# Reading a minibinder's interface with a MucR family regulator

The target is a MucR family transcriptional regulator from an unclassified Methylobacterium, and the sequence here may be just one domain of the protein.

Target sequence: MPAATLTPAQIQRSISPDALMSFEDGKSYASLKRHLTRLGLTPQAYREKWGLPRDYPMVAQSYSDRCSSTARRHKLGLKPKAPSPTCVSRATADRR

The site has a helical stretch carrying K33, R34 and T37, another running from Y63 to H74, and a loop that continues through K75, L76, G77 and L78. It mixes positively charged side chains with hydrophobic ones.

The binder is an 89-residue minibinder that lays its first helix across this site, with its second and third helices reaching the edges.

Starting design: SARLRMEAMIVEEHAPIVDTLDNRVDQAMATGEDPKEVRRNLRKFLRDARRIVRHLSPGNRAELLELIEFGEGTLAKFEAWIRRFEAAQ

Predicted structure:
Amino acid sequence: MPAATLTPAQIQRSISPDALMSFEDGKSYASLKRHLTRLGLTPQAYREKWGLPRDYPMVAQSYSDRCSSTARRHKLGLKPKAPSPTCVSRATADRR
Amino acid sequence: SARLRMEAMIVEEHAPIVDTLDNRVDQAMATGEDPKEVRRNLRKFLRDARRIVRHLSPGNRAELLELIEFGEGTLAKFEAWIRRFEAAQ
Repeated sequence: MPAATLTPAQIQRSISPDALMSFEDGKSYASLKRHLTRLGLTPQAYREKWGLPRDYPMVAQSYSDRCSSTARRHKLGLKPKAPSPTCVSRATADRR
Repeated sequence: SARLRMEAMIVEEHAPIVDTLDNRVDQAMATGEDPKEVRRNLRKFLRDARRIVRHLSPGNRAELLELIEFGEGTLAKFEAWIRRFEAAQ
């Protein structure tokens, strides 16, 4: 059985720029992912359980912006080394 | 105290780092991109965080341990995905 039937209004009200309300405990979080992991739920399972849109956010917008800033400061996912002249990855490396 | 606030700021910076890495893991799994850089960054995060956690006050230590546990789960799901993805090649 589905856990509850949420109205579109309840779904919309759970989303704000700074926080997302968890339907599991009624508390607000900047990111639902860690909270859901502690409860043994994947984001997909959570959306399915509560009838949420497939694109329902897992991270409040302001926190998403903070994560992006943090990634730049800490160079997450970057590959900086001593650059080679041909390593300017864009068109230069592949201009054939 | 000043020391406790400094520790709290260090721990607070770890939250967006691990959340970003988890997002990049999900992204890599969804698109099938080369996992090596994301896996390396996540392993480094965990190594660095584990080194720090031993020296924190009890409250800040508990908070960082939660982030470490989350990051360990993220790494485990990514490595399982990598094994399945490679086995299907």

Nothing here has been measured: every structure and every effect on binding comes from computational prediction. Each round mutates the parent sequence, meaning the best design so far, and is judged against it.

## Along the first helix

Round 1 is E13A, and its predicted effect on binding is detrimental. The binder's E13 forms a salt bridge with target R73, and both hydrogen-bonds to and rests against target H74. Alanine is too short and has no polar group to do this work, and it keeps no steady contact.

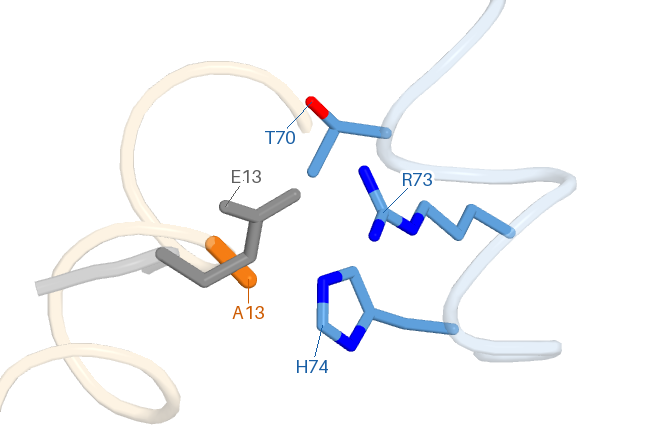
E13A beside target T70, R73 and H74, with the old side chain in gray, the new one in orange and target residues in blue. Dashes in these pictures mark polar contacts in a single prediction; the text follows the consensus of the predictions, so the two can differ.

Round 2 tries I17S, which basically pushes predicted binding far downward. The binder's I17 sits against target T70, H74 and L76, while the serine variant cannot be placed on the target with confidence. A small polar side chain probably leaves that hydrophobic pocket unfilled.

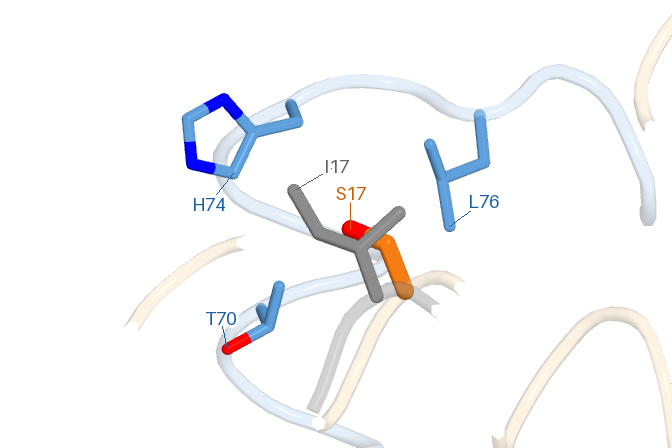
I17S with target T70, H74 and L76.

Round 3 evaluates V18W, and the result is a looser predicted binder than the parent sequence. The binder's V18 only grazes target R34, and tryptophan finds no lasting contact despite its size. Elsewhere, binder L21 meets target L76 and binder E37 leaves target G77. These small changes don't clearly explain the loss.

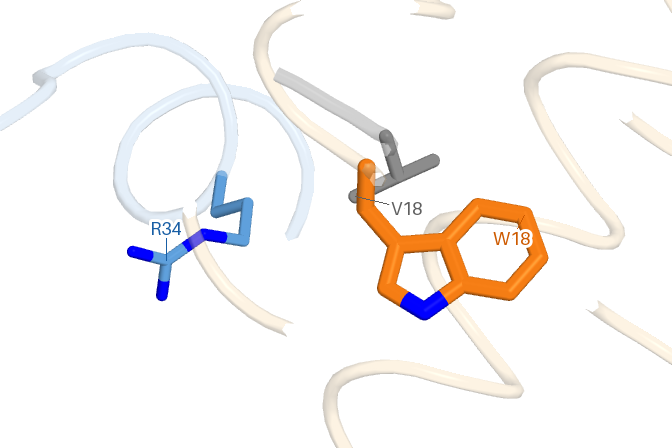
V18W near target R34.

In round 4, the modelled effect of T20V on binding is favorable. Binder T20 touches only target L76, whereas valine also reaches C67 and A71. The two side chains are almost the same shape, but valine has a methyl in place of the hydroxyl, which likely suits this nonpolar patch. Although binder E37 comes away from target G77, T20V joins the parent sequence.

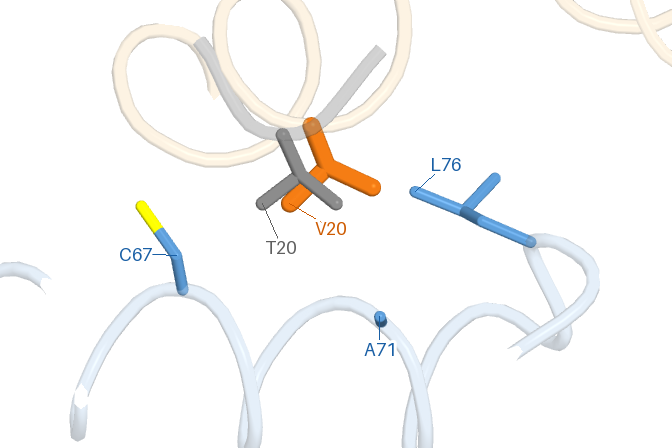
T20V among target C67, A71 and L76.

Round 5 brings V20Y, which sends predicted binding downward. Tyrosine touches the same target residues as valine, C67, A71 and L76, but the binder shifts its pose. The patch seems to want something compact as well as nonpolar, so valine stays.

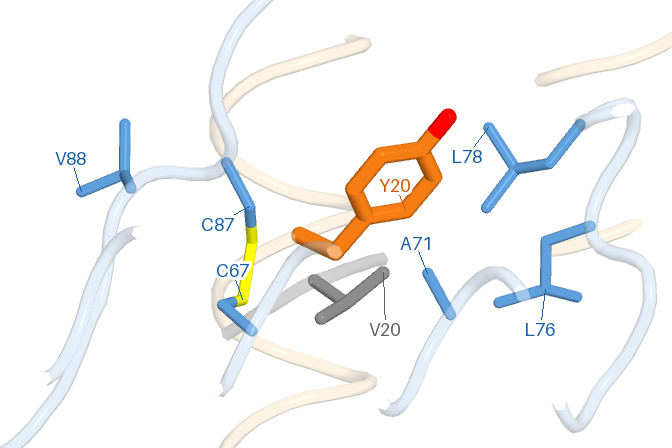
V20Y with target C67, A71, L76, L78, C87 and V88.

Next, round 6 tests D22W, and the resulting binder is expected to hold the target more loosely. The salt bridge from binder D22 to target K33 becomes simple packing against the lysine, and binder D26 loses its bridge to K33 too. Binder R24 picks up target L78, but that apparently cannot make up for the lost charge pairing.

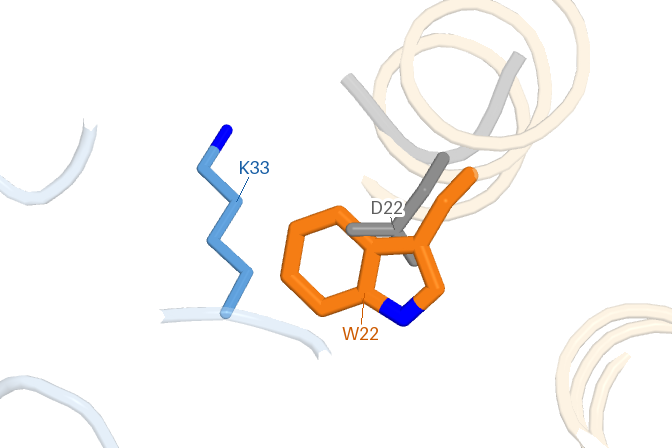
D22W next to target K33.

## Around the rim and the target's helices

Round 7 combines L4E and N41W, and their predicted effect is strongly detrimental. In the parent sequence, binder L4 has no steady target contact, and N41, on the second helix, just brushes target K75 and L76. The double mutant has no reliable pose, so there are no new contacts to read, and neither mutation can be singled out.

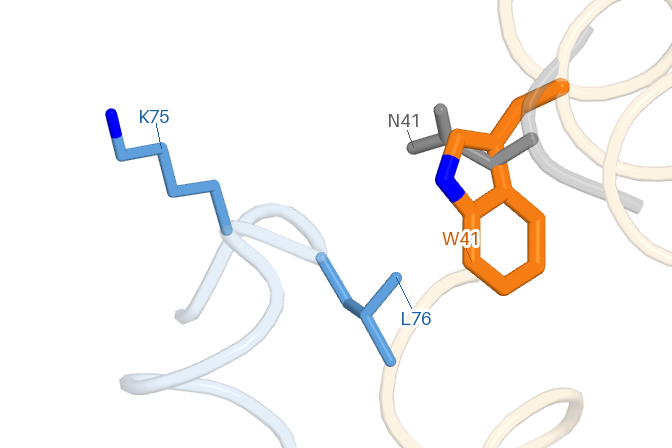
N41W, laid onto the parent's pose, with target K75 and L76.

In round 8, E13L drives modelled binding sharply downward. The binder's salt bridge to target R73 and hydrogen bond to H74 vanish, and leucine merely skims target T70. The pose moves, and binder E12 loses a backbone hydrogen bond with target R66. Since alanine also falls short here, the position probably needs glutamate's charge and hydrogen bonding, which hydrophobic bulk cannot replace.

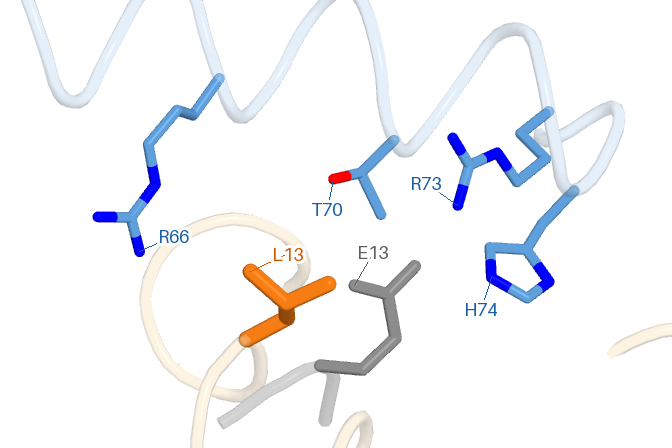
E13L with target R66, T70, R73 and H74.

Round 9 evaluates F70S, giving a much looser predicted binder than the parent sequence. From the third helix, binder F70 lies against target R34 and T37, and serine keeps hold of neither. A new contact between binder D19 and target C87 seems a poor exchange for the ring's broad surface.

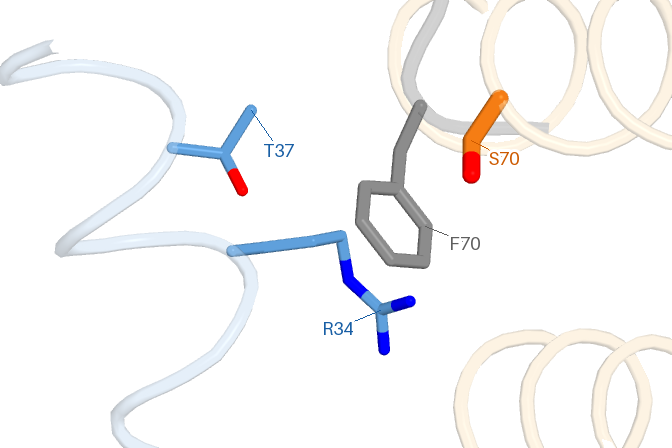
Binder F70S facing target R34 and T37.

Round 10 pairs E13K with L21F, and the computed effect on binding is severely detrimental. Before the change, binder E13 engages target R73 and H74, and binder L21 lightly touches target L76. Afterward, the prediction settles on no dependable pose. Lysine beside R73 should turn attraction into repulsion, consistent with the other losses at position 13, but L21F may contribute as well.

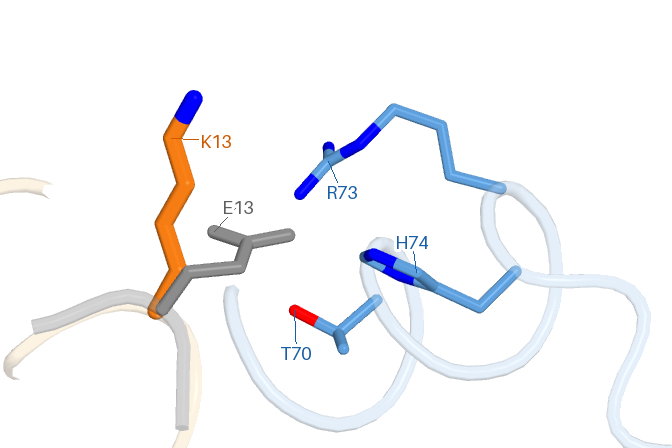
E13K with target T70, R73 and H74.

In round 11, E66W basically pushes predicted binding downward. In the parent sequence, binder E66 reaches from the third helix to form a salt bridge with target R38. Tryptophan still leans on that arginine but cannot pair with its charge. As with D22W, trading an acid for an aromatic ring looks like a bad deal beside a basic residue.

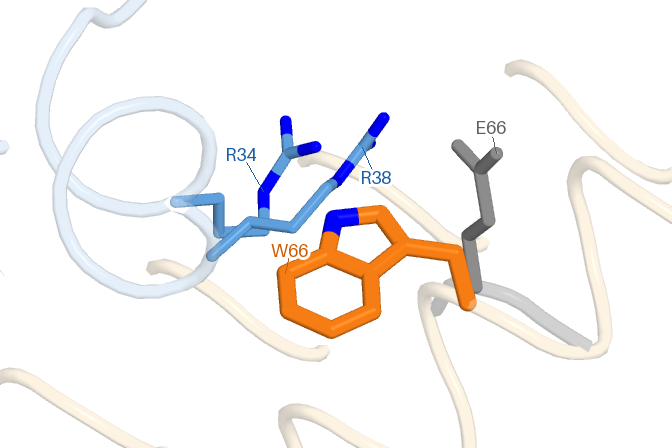
Binder E66W near target R34 and R38.

Round 12 puts F70L to the test, and the variant is predicted to bind far more loosely. The binder's leucine keeps target R34 but loses T37. Binder D19 also stops packing against target R34, and binder D26 loses its salt bridge to target K33. New contacts from binder R24 to target G77 and binder N41 to target L76 do not rescue it. With both serine and leucine faring badly, the size and flat face of phenylalanine probably matter.

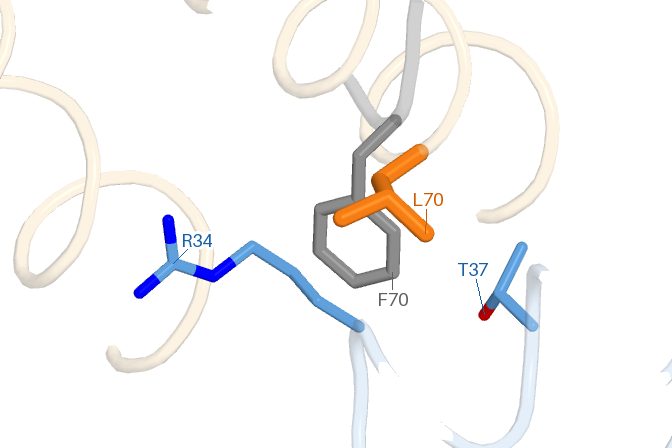
Binder F70L against target R34 and T37.

## From the target's Y63 helix to its L76 loop

In round 13, the predicted effect of P16Q on binding is favorable. Binder P16 rests on target Y63, R66, C67 and T70. Glutamine keeps all but R66 and adds a hydrogen bond to T70. Binder E12 gives up its backbone bond with target R66, and binder I17 lets go of target T70. The gain plausibly comes from a side chain long enough to pack and hydrogen-bond at once, and P16Q is carried forward.

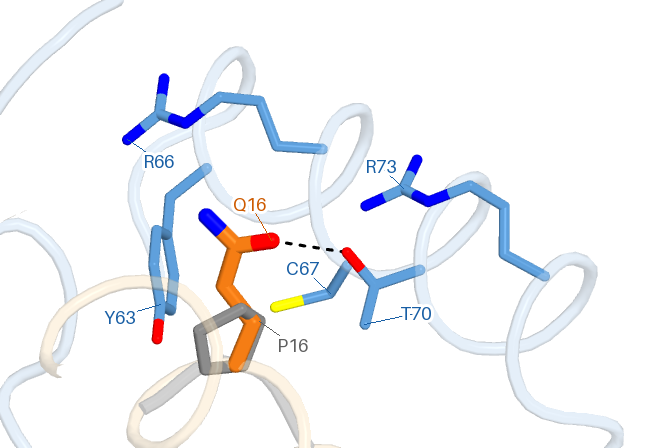
P16Q with target Y63, R66, C67, T70 and R73.

Round 14 makes D34R and N41W together, and they push modelled binding upward. Binder D34, in a loop, has no steady target contact. As arginine, it hydrogen-bonds to the backbone of target G77 and lies along target L78. Binder N41 touches target L76, while tryptophan covers both L76 and L78. Binder R24 and V38 also close in on L78, though binder E66 loses its salt bridge to target R38.

Enclosing the target's leucines is a likely source of the gain, but this round cannot divide the credit. It does show that N41W can be accommodated, which casts suspicion on L4E in round 7, although the parent has changed since then. Both mutations enter the parent sequence.

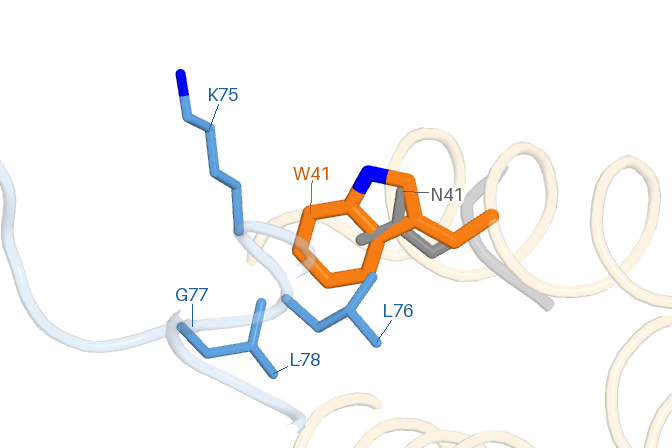
N41W beside target K75, L76, G77 and L78.

Round 15 evaluates Q16N, and the result is a looser predicted binder than the parent sequence. The binder's asparagine still touches target T70, but its hydrogen bond goes to target Y63 instead, and the packing against Y63 and C67 is gone. It has the same amide as glutamine on a chain one carbon shorter, so reach appears to matter.

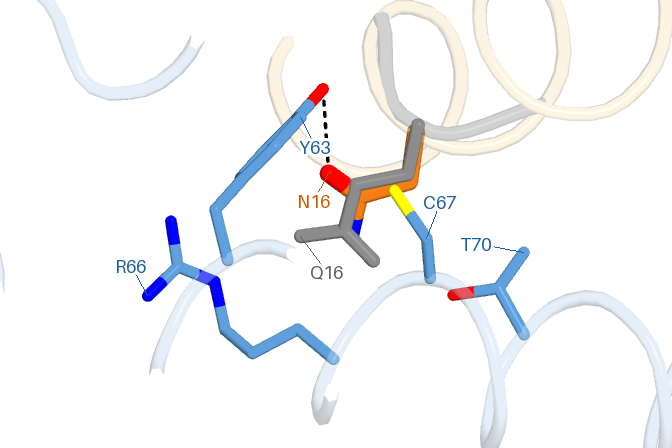
Q16N with target Y63, R66, C67 and T70.

In round 16, the computed effect of W41R on binding is detrimental. The binder's arginine keeps target L76 and adds a hydrogen bond to the backbone of target K75, but it gives up L78. Binder R24 and R34 also lose target L78, and binder R34 drops its bond to target G77. This suggests that the tryptophan both covers the leucines and helps hold the loop where its neighbors can reach it.

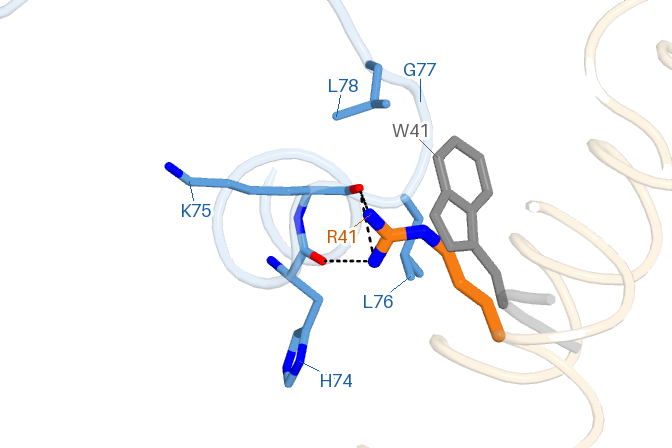
W41R with target H74, K75, L76, G77 and L78.

Round 17 combines L21F and E37D, which send predicted binding steeply downward. Binder position 21 touches target L76 with either side chain, and position 37 has no steady contact before or after. The losses lie elsewhere: binder N23 no longer hydrogen-bonds to target K33, and binder R34 releases target G77 and L78. Binder I17 regains target T70 and binder E66 regains target R38, to little avail. The mutated residues' own contacts don't explain the drop, and neither mutation is tested alone.

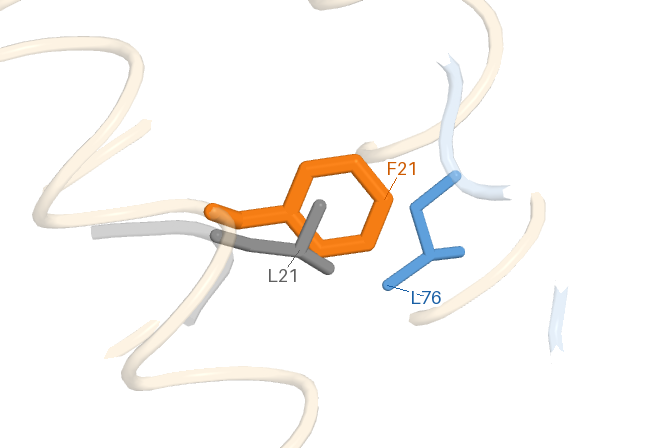
L21F next to target L76.

## The whole interface

The best design is the one from round 14, carrying P16Q, T20V, D34R and N41W. It is predicted to bind far better than the starting design, and its interface is modelled with confidence.

Final design: SARLRMEAMIVEEHAQIVDVLDNRVDQAMATGERPKEVRRWLRKFLRDARRIVRHLSPGNRAELLELIEFGEGTLAKFEAWIRRFEAAQ

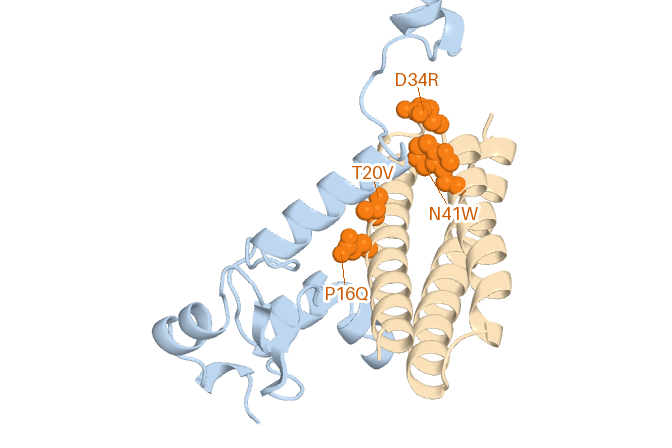
The final complex, with the target in pale blue, the binder in pale orange and the side chains that differ from the start as orange spheres.

The predictions favor a first helix with a closely fitted hydrophobic center. That means isoleucine at binder position 17, against target H74, and a compact valine at 20, against target C67, A71 and L76. Beside them, glutamine at 16 has the length to pack and to hydrogen-bond with target T70.

Around that center, they favor acids facing the target's basic residues: binder E13 at target R73 and H74, and binder D22, along with D26, at target K33. Binder D19 pairs with target R34 in the same way, though it is never mutated.

At the flanks, the models prefer aromatic rings in specific places. Binder F70 covers target R34 and T37, while binder W41 covers target L76 and L78, with binder R24 and R34 hydrogen-bonding to that loop's backbone.

The predictions argue against replacing a charge-paired acid with a hydrophobic residue, shrinking binder I17, Q16 or F70, or swapping W41 for arginine. They also discourage large rings at binder positions 18 and 20, where added bulk brings no new target contacts from the side chain itself.